An arginine stands at the edge of a leucine-rich helical surface on the target, an R3H domain-containing protein, placing a positive charge beside a largely nonpolar site. The binder is a 76-residue helical miniprotein.

Target sequence: MSEKTKSTIERLEEEGELAADYLEELLDIADLDGDIEIDVENDRASVEIISEESATLERLVGEDGEVLDALQELTRLAVQTETGERSRLMLDIAGFRADRKAELQDIAMEAIARLRATGVAQKLDPMNPFERKVCHDVVATEGLRSESEGSEPHRCVVILPADESDEIEESDAE

Starting binder: MSEEEKKKGKKLSHLLKKVIKGYIKQEKKKGKKDPKKEREEIIEFAKKVLLSLLLEKDDEEGAEFAIDILIEIAKQ

This is the structural model for those sequences.
């Protein structure tokens, strides 16, 4: 029986603080300059590492964010060892995830424009589940349909013409 | 590699080992998982971080040092 129940926000704030402690030790050992910002967003702890000289953080991001992804998993585990519970914290470094999200939104909008002009389904390059979610959200906001196709790591978003939708898709053809 | 860089590598290894040990201990208390499989996943995460932080420019000696550290981590 739990003797003390923390609110969801208090628990997420604790996750952010624990993550920051772990990451500050890592930055210190690696002799890297970075500032750590903590917030709570979308029912998750959100942790960012930023620097005036963002190029110094490139090694923590890695090609296509592969090091950042690994750091996020390690940080989640570091938090879990302290709290005893799985963490869903999100880690961004040097704005990599934020910039990638903006890029994916642009890519999805360009594909939607091609779909509206040609009536032909658009298949995007493969991307991870988070990235596919970004694209799916843009498509839904624009009133169109989309599906994920294929298997990891080759799974991609396909943006589809309006069909028997209960939405306003036929206005794009006008 | 300089002596200073080797010290950084060992400190990074210690930091990562703490995560691995903590996770394995928690999973053993839960009693049902194969911690060996999860340990290997965590080691792969640690490998990516270590290689990125220790390996600079075609530094073959640094890569060998990082691999040695990863082997020591796996023994935990």
């Amino acid at each position: 029986m739990s003797e003390k129940t923390k609110s969801t926000i208090e628990r997420l704030e604790e996750e952010g603080e624990l993550a920051a402690d772990y990451l500050e030790e890592l930055l210190d050992i690696a002799d890297l300059d970075g500032d750590i910002e903590i917030d709570v967003e979308n029912d998750r702890a959100s942790v960012e590492i930023i620097s005036e000289e963002s190029a110094t953080l490139e090694r923590l991001v890695g090609e296509d964010g592969e090091v950042l992804d690994a750091l996020q998993e390690l940080t989640r585990l570091a938090v879990q060892t302290e709290t005893g519970e799985r963490s869903r914290l999100m880690l961004d470094i040097a704005g990599f995830r934020a910039d990638r999200k903006a890029e994916l939104q642009d890519i999805a909008m360009e594909a939607i424009a091609r779909l509206r002009a040609t009536g032909v389904a658009q298949k995007l390059d493969p991307m991870n589940p988070f990235e596919r979610k970004v694209c799916h959200d843009v498509v839904a906001t624009e009133g169109l349909r989309s599906e994920s196709e294929g298997s990891e790591p080759h799974r991609c978003v396909v943006i589809l013409p309006a069909d028997e939708s209960d939405e306003i898709e036929e206005s794009d053809a006008e | 590699m300089s002596e200073e860089e080797k010290k950084k590598g060992k400190k990074l290894s210690h930091l990562l080992k703490k995560v691995i040990k903590g996770y394995i201990k928690q999973e053993k208390k839960k009693g049902k998982k194969d911690p060996k499989k999860e340990r290997e996943e965590i080691i792969e995460f640690a490998k990516k971080v270590l290689l990125s932080l220790l390996l600079e420019k075609d530094d073959e000696e640094g890569a060998e040092f990082a691999i040695d550290i990863l082997i020591e981590i796996a023994k935990q």

That arginine is target R59. The binder's first helix runs across the target from I29 past Y22 to T81, while its second covers target L77, L74 and A70 and ends near R59. Each mutant is compared with the parent sequence, meaning the best design so far. All structures and effects on binding are computed, and none has been checked by experiment.

## Mutant 1

G22->D/K30->A/L55->H leaves predicted affinity about the same, and the parent sequence stays. Binder D22 rests against target T81, which glycine only grazed. Binder positions 30 and 55 give up marginal contacts with target Q80 and R59, and the backbone of binder S52 loses a hydrogen bond to R59. These changes may be minor or may offset one another.

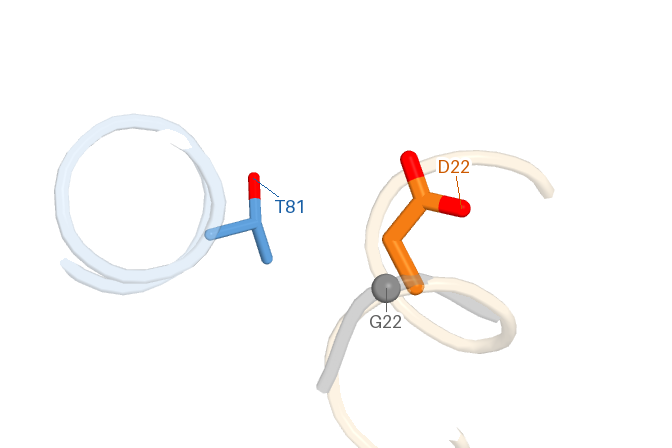
G22->D beside target T81, with the old residue in gray, the new side chain in orange and the target in blue. The close-ups each come from a single predicted structure, whose polar contacts are dashed; some don't hold up in repeat predictions, and the text doesn't count them.

## Mutant 2

With F45->Y/V49->I/S52->G, predicted affinity falls sharply. Binder Y45 still lies on target A70, E73 and L74, and binder I49 adds target A70 to its neighbors. G52, however, loses the serine's hydrogen bonds with target R59 and most of its contact with target V67. That loss is a plausible cause, though not isolated here, and a new salt bridge from binder K48 to target E66 does not compensate.

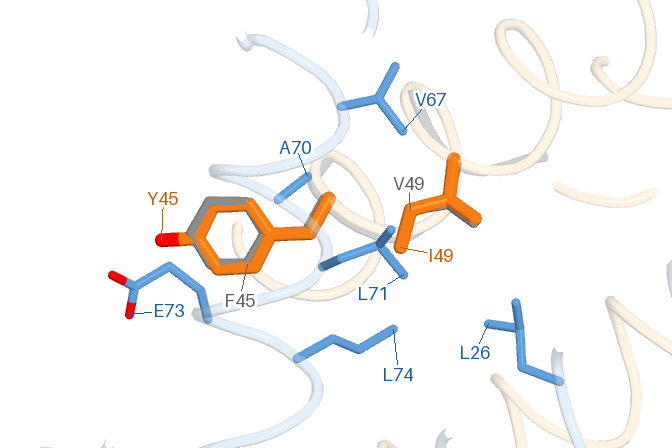
V49->I and F45->Y among target A70, L71, E73 and L74.

## Mutant 3

V19->T/K30->V/S52->P is expected to hurt badly, and the complex cannot be modeled reliably. In the parent sequence, V19 nestles among target Y22, L77 and A78. Threonine would bring a hydroxyl into that nonpolar setting, while proline could distort the second helix where S52 bonds to target R59.

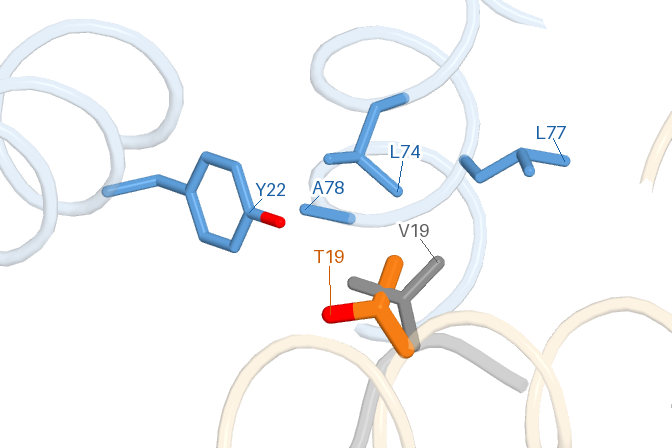
V19->T with target Y22, L74, L77 and A78.

## Mutant 4

Predicted affinity drops steeply for L15->V/V19->R/L54->A, with no dependable binding arrangement. Binder L15 normally spans target Y22, E25, L26 and I29, and valine may be too short for this. Arginine at binder position 19 would push a long, charged side chain into a nonpolar spot. Binder L54 had only brushed target R59.

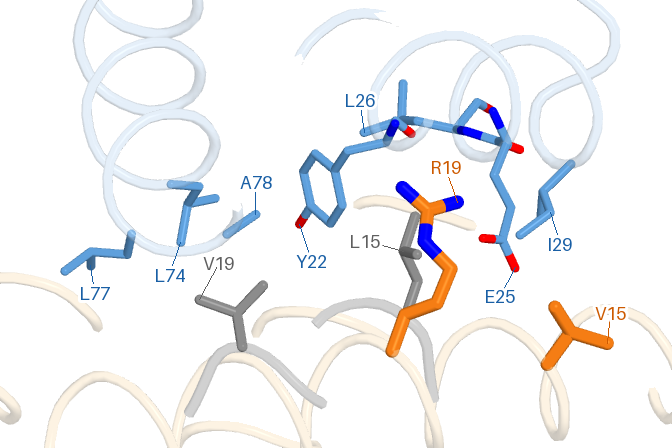
V19->R and L15->V, laid onto the parent's pose, near target Y22, L26, I29 and L77.

## Mutant 5

K11->R/K30->S/K48->V lowers predicted affinity. Binder R11 gains a salt bridge to target D28, V48 reaches target V67 as well as A70, and S30 makes no lasting contact. Meanwhile, binder K8 loses its salt bridge to target D31 and sits near target R59. Repulsion between these positive charges may outweigh the gains.

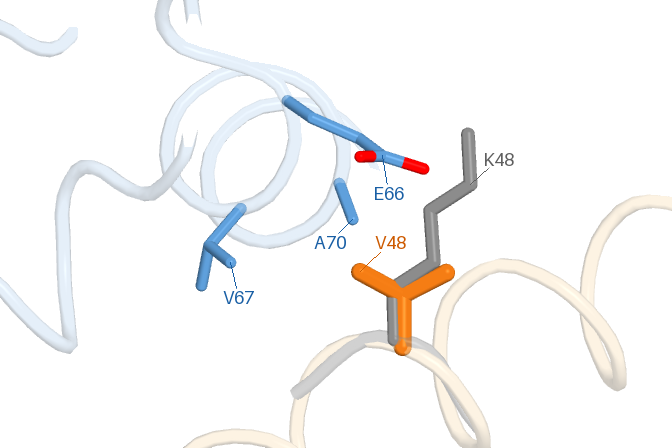
K48->V beside target E66, V67 and A70.

## Mutant 6

With L16->F alone, predicted affinity rises, and this mutant becomes the parent sequence. Leucine at this first-helix position scarcely reached target Y22 and L74, whereas phenylalanine settles against L74. The larger side chain probably fills spare nonpolar space. Elsewhere, binder K18 gains a salt bridge to target E25, while binder K8 loses its bridge to target D31.

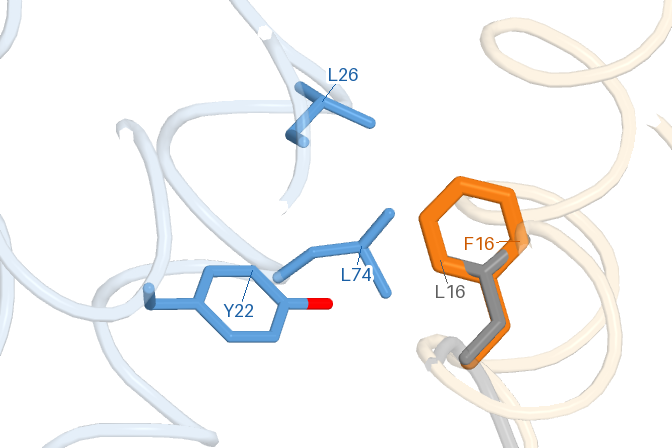
L16->F with target Y22, L26 and L74.

## Mutant 7

K8->M/K11->R/I73->L makes no appreciable difference to predicted affinity and is not kept. Binder M8 lies against target I29 and A30 as lysine did, and binder position 73, in the third helix, stays off the interface. Binder R11 again pairs with target D28, a reminder that an extra salt bridge need not bring a net gain.

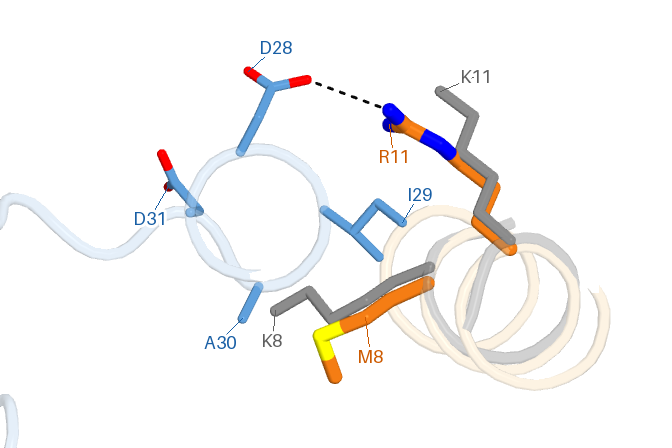
K8->M and K11->R along target D28, I29, A30 and D31.

## Mutant 8

L15->I/V49->L/S52->Y brings a large fall in predicted affinity and leaves the binder's placement uncertain. Tyrosine may be too bulky for the space serine occupies by target R59 and V67. The other substitutions stay hydrophobic but change shape, which could disturb the fit against target L26 and L71.

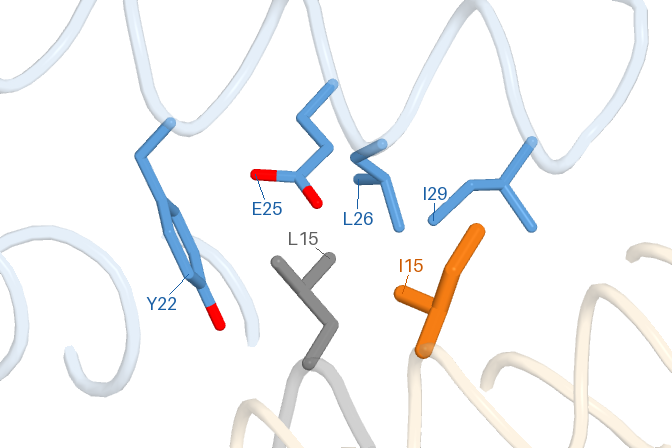
L15->I, overlaid on the parent's pose, with target Y22, E25, L26 and I29.

## Mutant 9

For L12->A/F16->D/K18->R, predicted affinity falls far below that of the parent sequence. No trustworthy complex emerges, so only the old contacts offer clues. Aspartate would put a charge against target L74, where shedding water is costly, and alanine would shorten the side chain that binder L12 extends toward target I29.

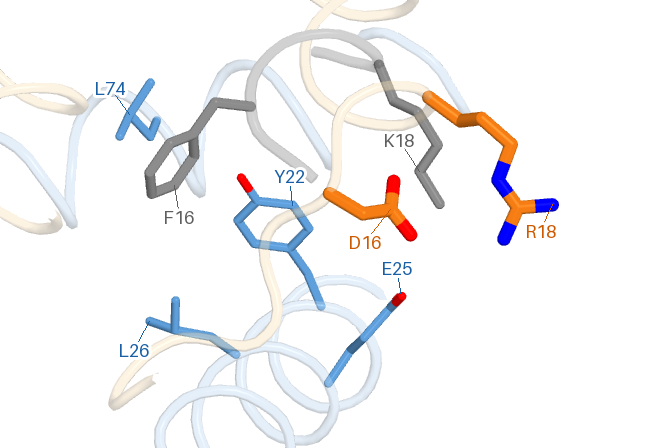
F16->D and K18->R, placed on the parent's pose, near target Y22, E25, L26 and L74.

## Mutant 10

E5->Q/K18->R/L55->S is expected to help, and all three substitutions enter the parent sequence. Binder R18 keeps the salt bridge to target E25, while neither Q5 nor S55 holds a contact with the target. Arginine's broad charged group may pair better with glutamate, but the contacts do not explain the gain or single out one substitution.

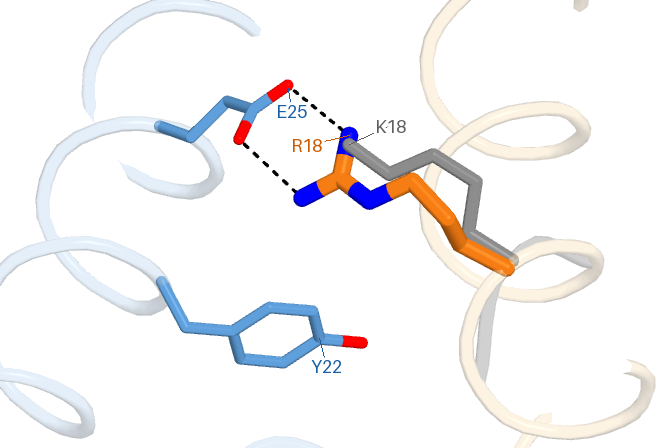
K18->R beside target Y22 and E25.

## Mutant 11

On its own, K8->M leaves predicted affinity essentially unchanged, so lysine stays. Both side chains lean on target I29 and A30, suggesting that lysine's hydrocarbon stem already supplies what this patch needs.

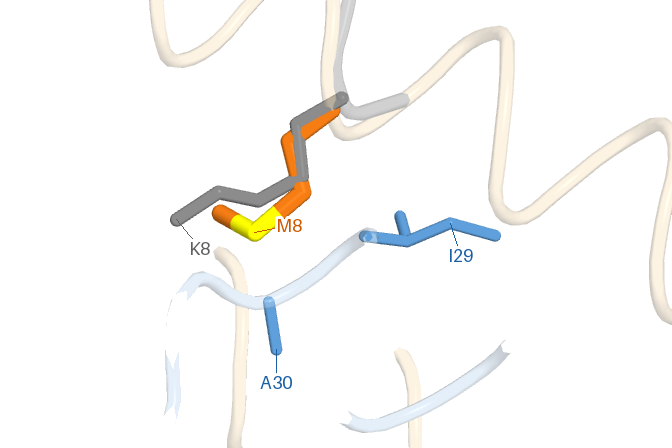
K8->M next to target I29 and A30.

## Mutant 12

Predicted affinity holds level with F16->M, and the parent sequence retains F16. Methionine reaches target L74 just as phenylalanine does. The position therefore seems to need hydrophobic reach more than an aromatic ring.

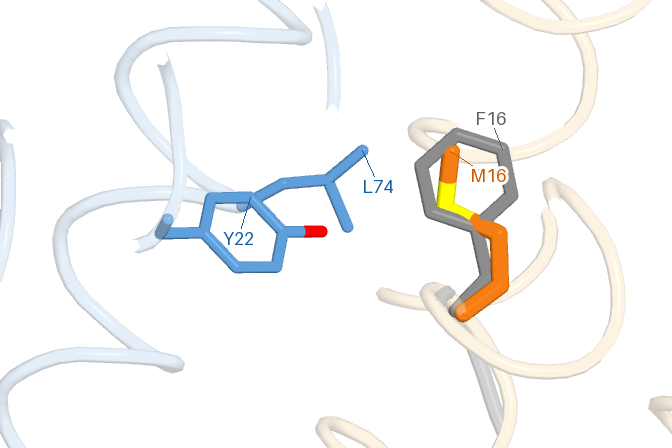
F16->M with target Y22 and L74.

## Mutant 13

L12->K/V19->A/I42->Y is expected to hurt greatly, and the binder finds no convincing placement. Alanine would leave a gap among target Y22, L77 and A78, lysine would bring charge to target I29, and tyrosine might crowd target L77. Any of these could contribute.

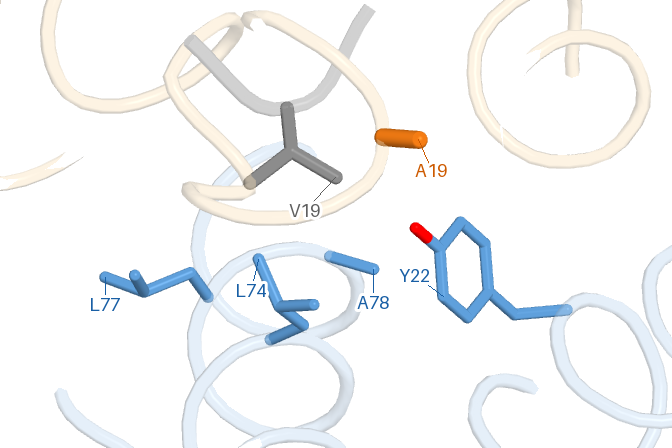
V19->A, laid onto the parent's pose, among target Y22, L74, L77 and A78.

## Mutant 14

L15->M/F16->T/L53->F sends predicted affinity sharply down. Binder M15 and F53 keep the old contacts and add target I29 and L26, respectively. However, binder T16 no longer reaches target L74, and binder V19 slips away from target Y22. The short, polar threonine is a reasonable suspect, even though binder V49 now touches target L74.

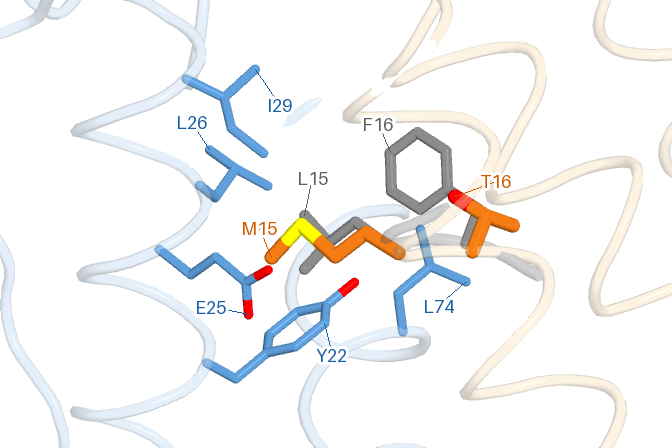
L15->M and F16->T near target Y22, L26, I29 and L74.

## Mutant 15

The single substitution L53->K causes a steep fall in predicted affinity, with no reliable model of the complex. Binder L53, near the end of the second helix, sits against target A30 and L60. Neither side chain can balance a charge, so burying lysine there is probably costly.

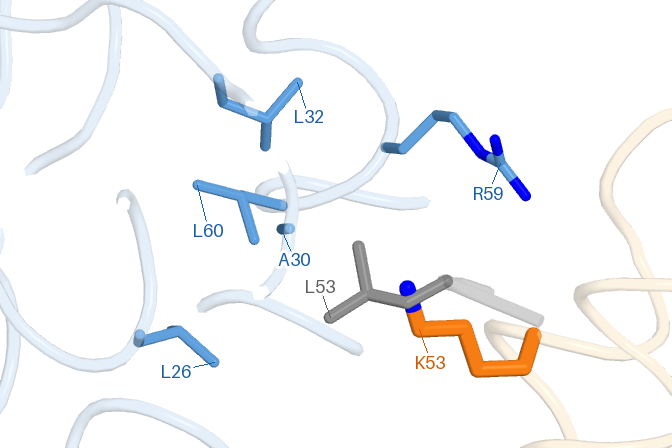
L53->K, overlaid on the parent's pose, with target L26, A30, L32, R59 and L60.

## Mutant 16

With F45->I/V49->I/D59->E, predicted affinity falls. Binder F45 covered target A70, E73 and L74, but isoleucine keeps only A70. Binder I49 spreads from target L71 to A70 and L74, binder L53 loses target A30, and binder E59 stays off the interface. Added packing, including some from binder F16 and V19, apparently cannot replace what is lost.

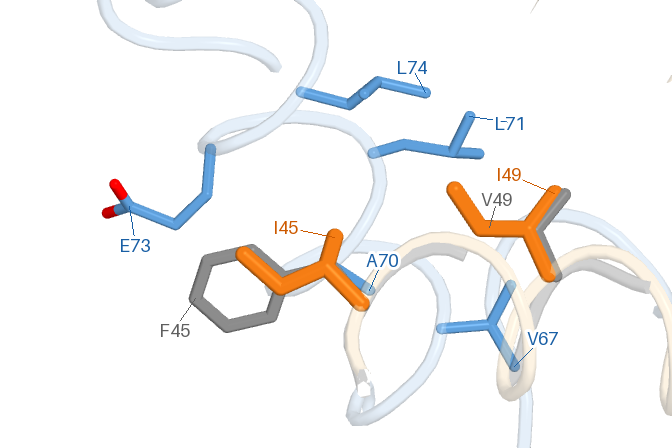
V49->I and F45->I among target A70, L71, E73 and L74.

## Mutant 17

Q26->L/E56->R/D59->E is expected to hurt. Binder L26 touches target Q80 and G84 but cannot make glutamine's hydrogen bond to the Q80 backbone. In the binder's loop, R56 turns a salt bridge with target R59 into a meeting of like charges. Both changes plausibly matter, whereas binder E59 again makes no lasting contact.

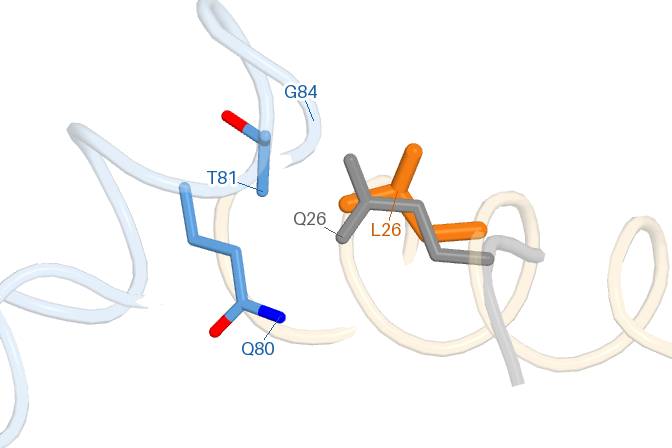
Q26->L beside target Q80, T81 and G84.

## Mutant 18

K11->W/L15->Y/G22->A lowers predicted affinity by a wide margin. Binder W11 largely loses lysine's contact with target I29. Yet binder Y15 reaches that residue and hydrogen-bonds to the backbone of target Y22, and binder A22 meets target T81. The contacts do not account for so large a fall, although the bulky rings may strain the fit.

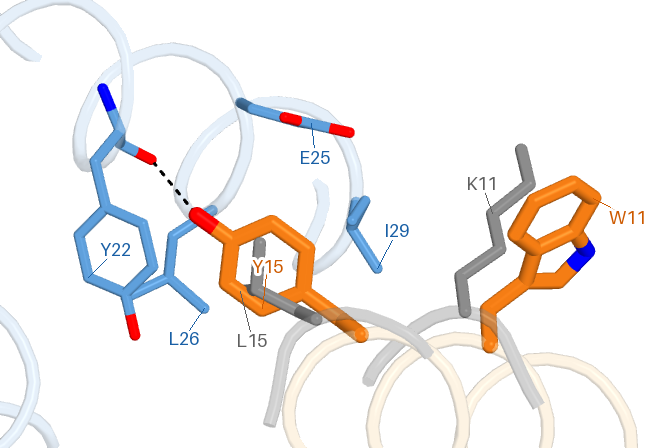
L15->Y and K11->W with target Y22, E25, L26 and I29.

## The resulting binder

The best design overall is mutant 10, which carries E5->Q/L16->F/K18->R/L55->S and has a much higher predicted affinity than the starting binder.

Final binder: MSEEQKKKGKKLSHLFKRVIKGYIKQEKKKGKKDPKKEREEIIEFAKKVLLSLLSEKDDEEGAEFAIDILIEIAKQ

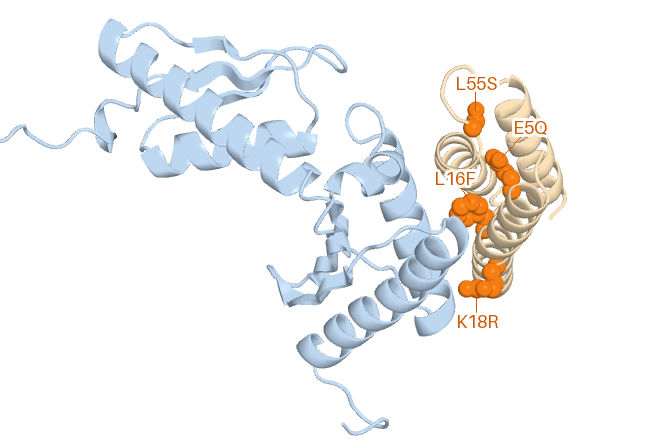
The whole final complex, with the target in pale blue, the binder in pale orange and side chains that differ from the start as orange spheres.

The predictions favor a closely fitted hydrophobic face built from two helices. On the first, binder L15 lies over target Y22 and L26, V19 fits beside target L77 and A78, and position 16 does best with phenylalanine or methionine reaching target L74. On the second, binder F45 covers target A70, E73 and L74, V49 meets target L71, and L53 sits against target A30 and L60. Single substitutions support the preferences at positions 16 and 53, while the others are inferred from combined changes.

Around this face, the predictions favor matched polar partners: binder R18 with target E25, binder Q26 with the backbone of target Q80, and a small, hydrogen-bonding S52 and acidic E56 with target R59. Binder position 8 accepts either lysine or methionine. They argue against charge in the hydrophobic face, shrinking or greatly enlarging its side chains, and placing a positive residue next to target R59.